Engineer: The target is a DUF2642 domain-containing protein from Saccharibacillus, possibly a single domain of it: MELEEQQVMKVQAHLQRIFTNGYFVVIRVHSSDELFVGQITELDLNGGKLTIGRWGELKQLEIEDISSTEVPGHEE

The starting design is a 75-residue minibinder: SRERVEEILAEIDEAIRTIEEEFVLPDNLLKVDLQLKGDAKKALADFKNNGASPELEYQIQGYLDLLRFVIREAQ

Computed backbone of the complex, before any changes:
Amino acid sequence: MELEEQQVMKVQAHLQRIFTNGYFVVIRVHSSDELFVGQITELDLNGGKLTIGRWGELKQLEIEDISSTEVPGHEE
Amino acid sequence: SRERVEEILAEIDEAIRTIEEEFVLPDNLLKVDLQLKGDAKKALADFKNNGASPELEYQIQGYLDLLRFVIREAQ
Repeated sequence: MELEEQQVMKVQAHLQRIFTNGYFVVIRVHSSDELFVGQITELDLNGGKLTIGRWGELKQLEIEDISSTEVPGHEE
Repeated sequence: SRERVEEILAEIDEAIRTIEEEFVLPDNLLKVDLQLKGDAKKALADFKNNGASPELEYQIQGYLDLLRFVIREAQ
């Protein structure tokens, strides 16, 4: 599903909050069943990319590929 | 505080045991569980070497939250 302009702004604000606060997050992507778990260490909203990881293991993700984000313990 | 860190570490141990005894995890959750066990071991070592800190407390609360996520997803 292509993000509409308002949904894009809400997703960007959500990712920014996660990044700024250093929350642990679970990220799912459209392209695989793999779960990406960690903290957002880099957020490039203009480039449409983020880096997630912990303990030095880093993975770059395309923001357009993200299907969901969950912050365990903070979103409920 | 030291007491809060010890409480969270005990809850982590219980969550790890629950996962091992009560669930057969699919591969994506198994990978997450294995990483969290490693993280918990490192956090326990850090606690024993350096004591409690706000940074450690935040990290282990995050690990506990993620272990609880694994349990929810495995049901």

Where do they meet?

Analyst: Binder helices 2 and 3 lie against the target's strands and loops. Helix 2 reaches target D33, E34, L35, V37, R54 and W55, while helix 3 spans from target G22 and F24 to V26, R28, E70 and P72. Every structure and outcome here is computed, not measured. Each trial is compared with the parent, the best design so far, and residues are the binder's unless I say target.

Engineer: Is Q59Y beneficial, detrimental or neutral?

Analyst: Beneficial, as predicted, and it becomes the parent. Q59 in helix 3 only grazes target F24 and W55, whereas tyrosine packs against both. Its ring plausibly suits these aromatic neighbours, although L66 and F69 lose some packing.

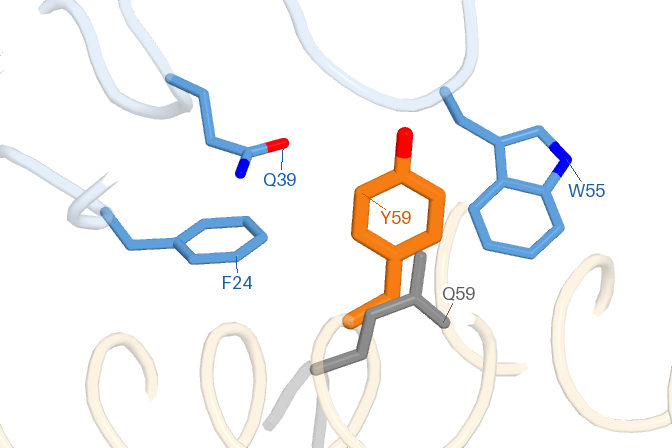
Q59Y beside target F24, Q39 and W55, with the old side chain gray, the new one orange and target residues blue. In every panel, a dashed line is a polar contact in that particular model; the text follows the consensus of the predictions, so the two can differ.

Engineer: Do E7R, A10S and D33H sacrifice binding strength?

Analyst: No, predicted strength improves, and all three carry forward. Positions 7 and 10 in helix 1 and 33 in helix 2 make no lasting target contact before or after, so the contacts don't explain the gain.

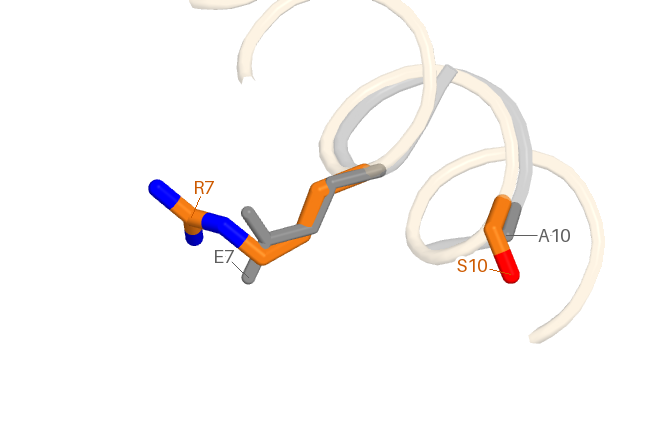
E7R and A10S, with no target residue close enough to draw.

Engineer: How does L29A with A43E rank against the parent?

Analyst: Far below it in predicted binding. In helix 2, alanine gives up most of L29's packing on target L35. E43 keeps its contact with target W55, adding a hydrogen bond there and a salt bridge to target R54, but D39 loses its own bridge to that arginine. The glutamate may simply displace an existing partner.

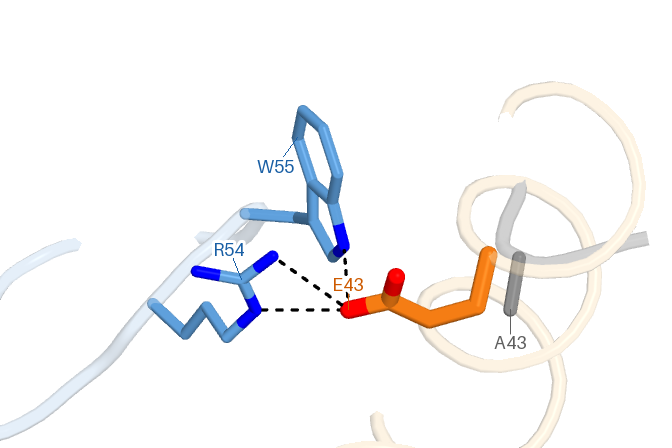
A43E with target R54 and W55.

Engineer: What label fits F69G with E73L?

Analyst: Strongly detrimental, by prediction. F69 in helix 3 rests on target V26, L35 and E70, and glycine leaves that patch uncovered. L73 also loses the glutamate's salt bridge to target R28. Either could contribute.

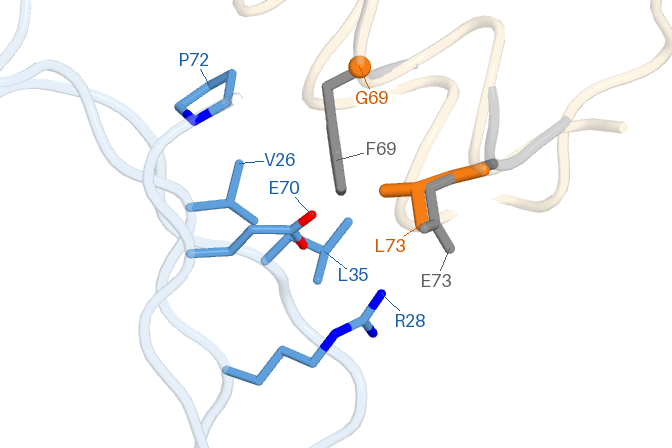
F69G and E73L with target V26, R28, L35, E70 and P72.

Engineer: Do Y59Q and Y63L cost any strength?

Analyst: No, modelled binding improves, making this the parent. The restored Q59 hydrogen-bonds to target Q39 and packs on target W55. Y63, also in helix 3, packs on target F24 and W55, while leucine only brushes the former. Two bulky rings may be more than this spot needs, but neither substitution can take the credit alone.

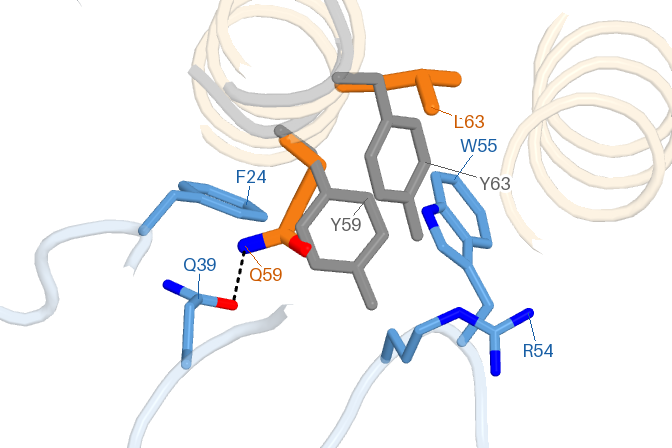
Y59Q and Y63L with target F24, Q39, R54 and W55.

Engineer: Where does D39I with F69Y stand?

Analyst: Far below the parent in the predictions. Isoleucine in helix 2 still packs on target W55 but cannot bridge to target R54, which loses Q35 too. Y69 hydrogen-bonds to target R28 and E70 but leaves target L35. The new polar contacts apparently don't repay the losses.

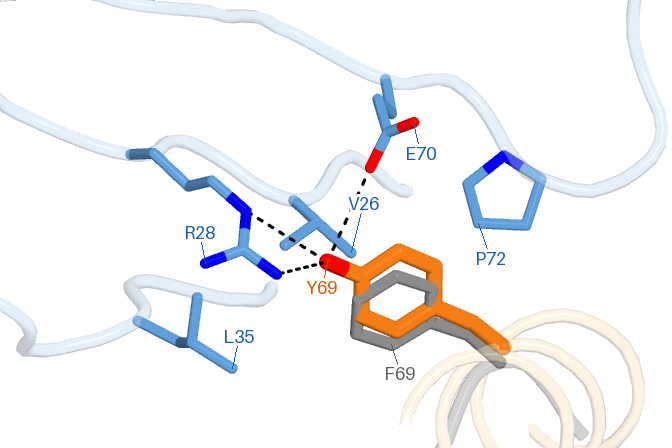
F69Y with target V26, R28, L35, E70 and P72.

Engineer: How would you label L36A, K42H and E73M together?

Analyst: Very detrimental to predicted binding. In the parent, L36 grazes target V37, K42 packs on target W55 and pairs with target E57, and E73 pairs with target R28. The variant has no reliable pose, so I can only suggest that removing charged partners plays a part.

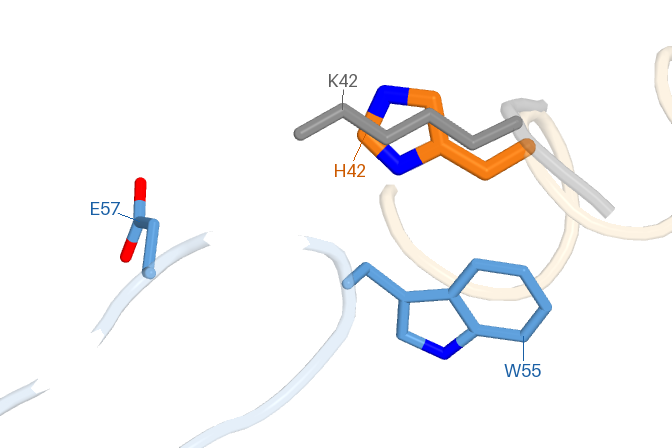
K42H with target W55 and E57.

Engineer: Does R72K give up strength?

Analyst: No, predicted strength is about the same, and the parent stays. Both side chains form a salt bridge from helix 3 to target E70, suggesting that either positive residue serves.

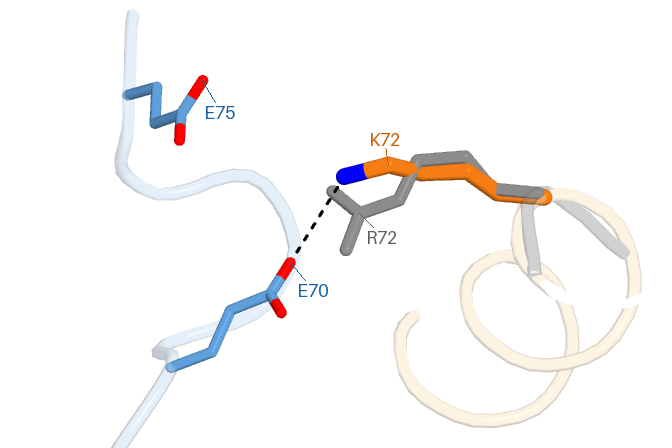
R72K with target E70 and E75.

Engineer: How does L66K with F69W compare?

Analyst: It is predicted far below the parent, with no dependable pose. L66 in helix 3 packs on target V37 and P72. Lysine would bring charge to that nonpolar surface, and tryptophan may be too large for F69's place.

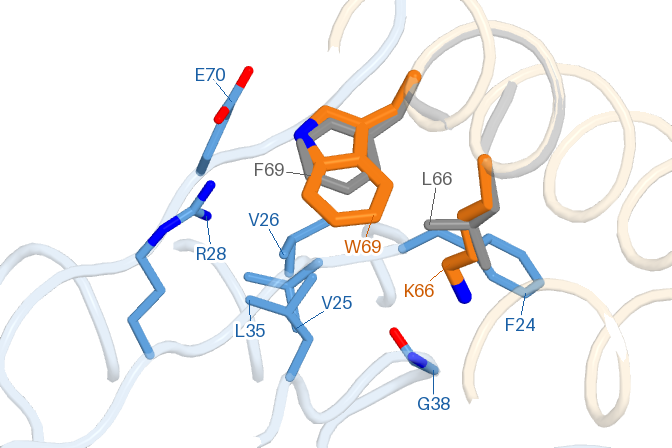
F69W and L66K laid onto the parent's pose, with target F24, V25, V26, R28, L35, G38 and E70.

Engineer: Which label does F69L get?

Analyst: Detrimental, by a large predicted margin. Leucine still packs on target V26 and E70 but misses target L35. L29 loses that residue too, and Q59 loses its hydrogen bond. This lone substitution suggests that being hydrophobic isn't enough here: the phenyl ring's shape and reach seem to matter.

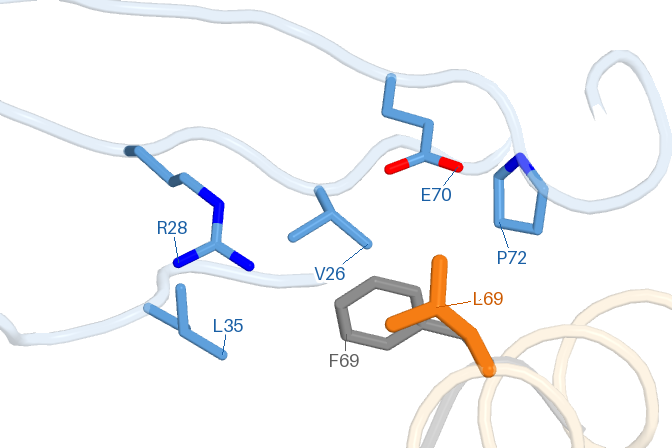
F69L with target V26, R28, L35, E70 and P72.

Engineer: Do D39E and D65E sacrifice strength?

Analyst: Yes, a great deal in the predictions. E39 keeps the charge but loses the salt bridge to target R54, and Q35's contacts there go too. In helix 3, D65 packs on target P72 and G73, and E65 only on the latter. The extra length may misplace either acid.

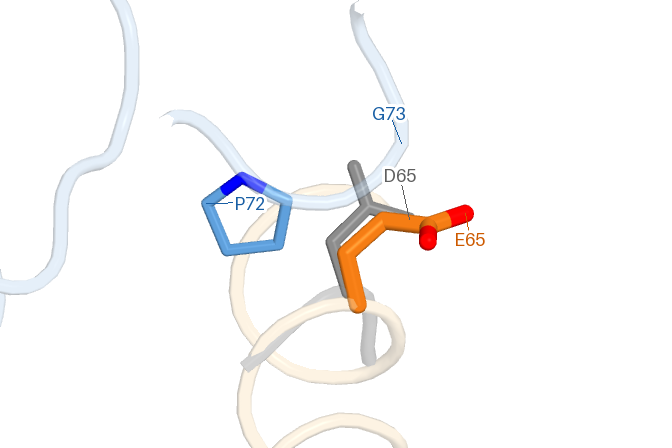
D65E with target P72 and G73.

Engineer: Where does D65N rank?

Analyst: Level with the parent in predicted binding, so it isn't kept. Asparagine trades packing on target P72 and G73 for glancing contact with target P72 and H74. The charge here seems dispensable.

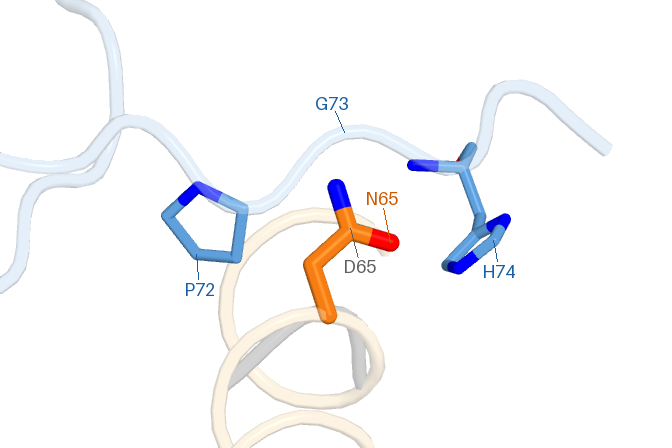
D65N with target P72, G73 and H74.

Engineer: What is the label for L36Q with Y58L?

Analyst: Detrimental, the predictions say. Position 36 in helix 2 skims target V37 either way. Y58 in helix 3 hydrogen-bonds to the backbone of target G22 and packs on it and target F24, while leucine hardly reaches the latter. That loss is a plausible cause, though L36Q may contribute.

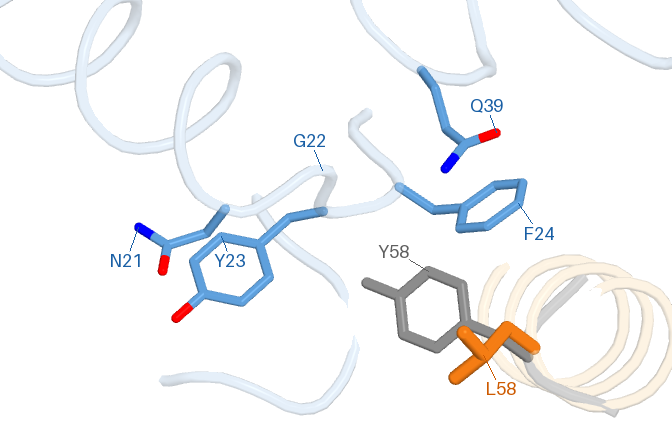
Y58L with target N21, G22, Y23, F24 and Q39.

Engineer: Does E73M alone weaken binding?

Analyst: No, computed strength is preserved, and the parent remains. Methionine loses the salt bridge to target R28 but also removes a negative charge near target E70, so the effects may cancel. That points to L36A, K42H or the combination in the earlier trial containing E73M.

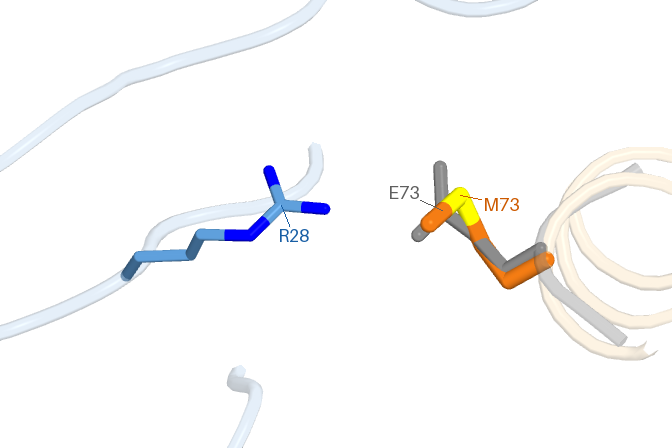
E73M with target R28.

Engineer: How does L36F with F69P rank?

Analyst: Far below the parent as modelled, with no trustworthy pose. Proline removes the ring covering target V26 and L35 and probably disturbs helix 3. Phenylalanine at 36 might also crowd target V37.

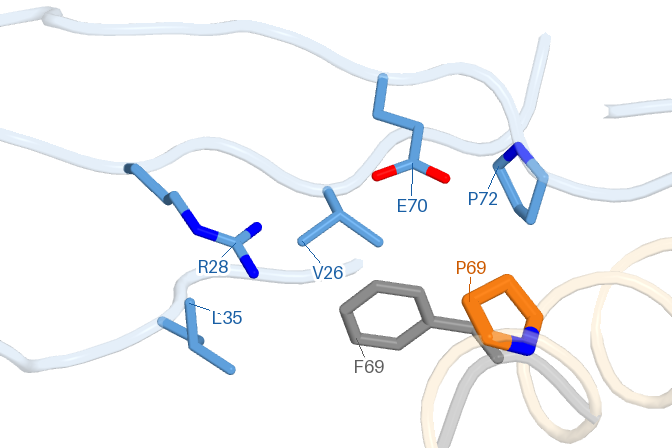
F69P laid onto the parent's pose, with target V26, R28, L35, E70 and P72.

Engineer: And the label for D39I, Q59V and F69I?

Analyst: Severely detrimental by prediction, and the pose is uncertain. These branched nonpolar residues cannot supply the salt bridge to target R54, the hydrogen bond to target Q39 or the ring over target L35. Their shares can't be separated.

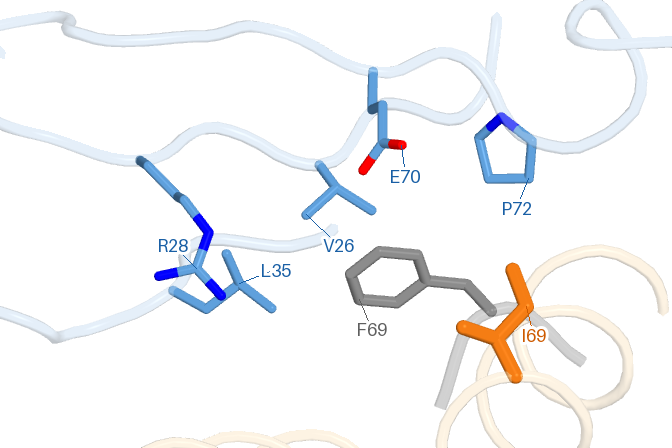
F69I with target V26, R28, L35, E70 and P72.

Engineer: Does G62P sacrifice strength?

Analyst: Yes, predicted strength falls sharply. Proline packs on target F24, which glycine hardly touches, but Y58 loses its packing there, L29 leaves target L35, and Y58 replaces Q59 in bonding to target Q39. Proline lacks the backbone NH a helix needs, so it probably distorts helix 3.

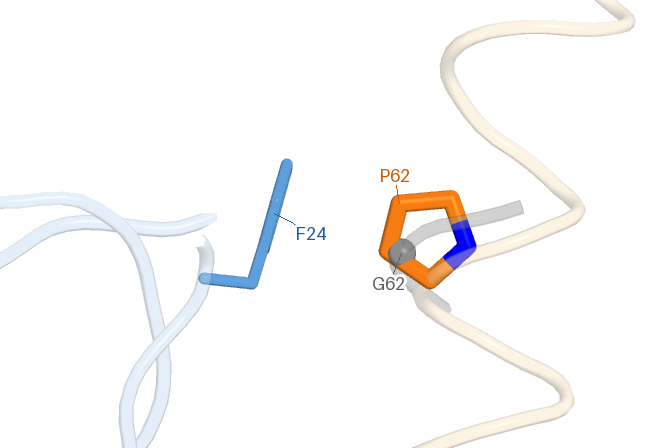
G62P with target F24.

Engineer: Which design is best overall?

Analyst: The one carrying E7R, A10S, D33H and Y63L, with position 59 back to glutamine. It is predicted to bind far better than the start, with a confidently modelled interface: SRERVERILSEIDEAIRTIEEEFVLPDNLLKVHLQLKGDAKKALADFKNNGASPELEYQIQGLLDLLRFVIREAQ

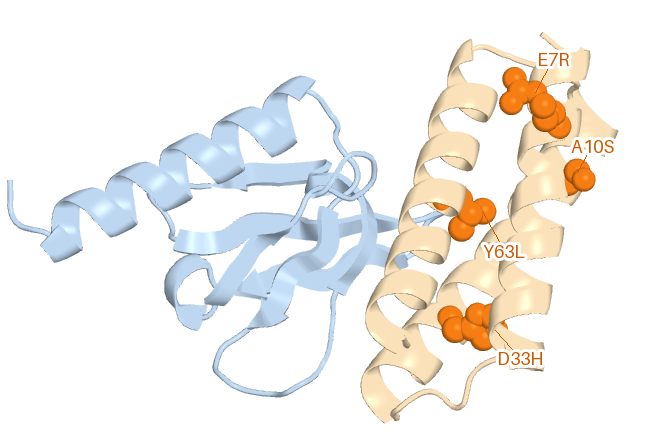
The final complex, with the target pale blue, the binder pale orange and side chains that differ from the start as orange spheres.

Engineer: What does this target want from a binder?

Analyst: The predictions favor phenylalanine at 69 over target V26 and L35, with nonpolar L29, V32 and L66 covering target L35, V37 and P72. They favor D39 pairing with target R54, K42 with target E57, and Y58 reaching target G22, though these are only changed alongside other positions. Near target F24 and W55, Q59 with L63 is preferred to two tyrosines. Position 72 accepts arginine or lysine opposite target E70, while 65 tolerates asparagine and 73 methionine. The predictions argue against replacing F69, putting proline in helix 3, or adding contacts at the expense of those on target L35 and R54.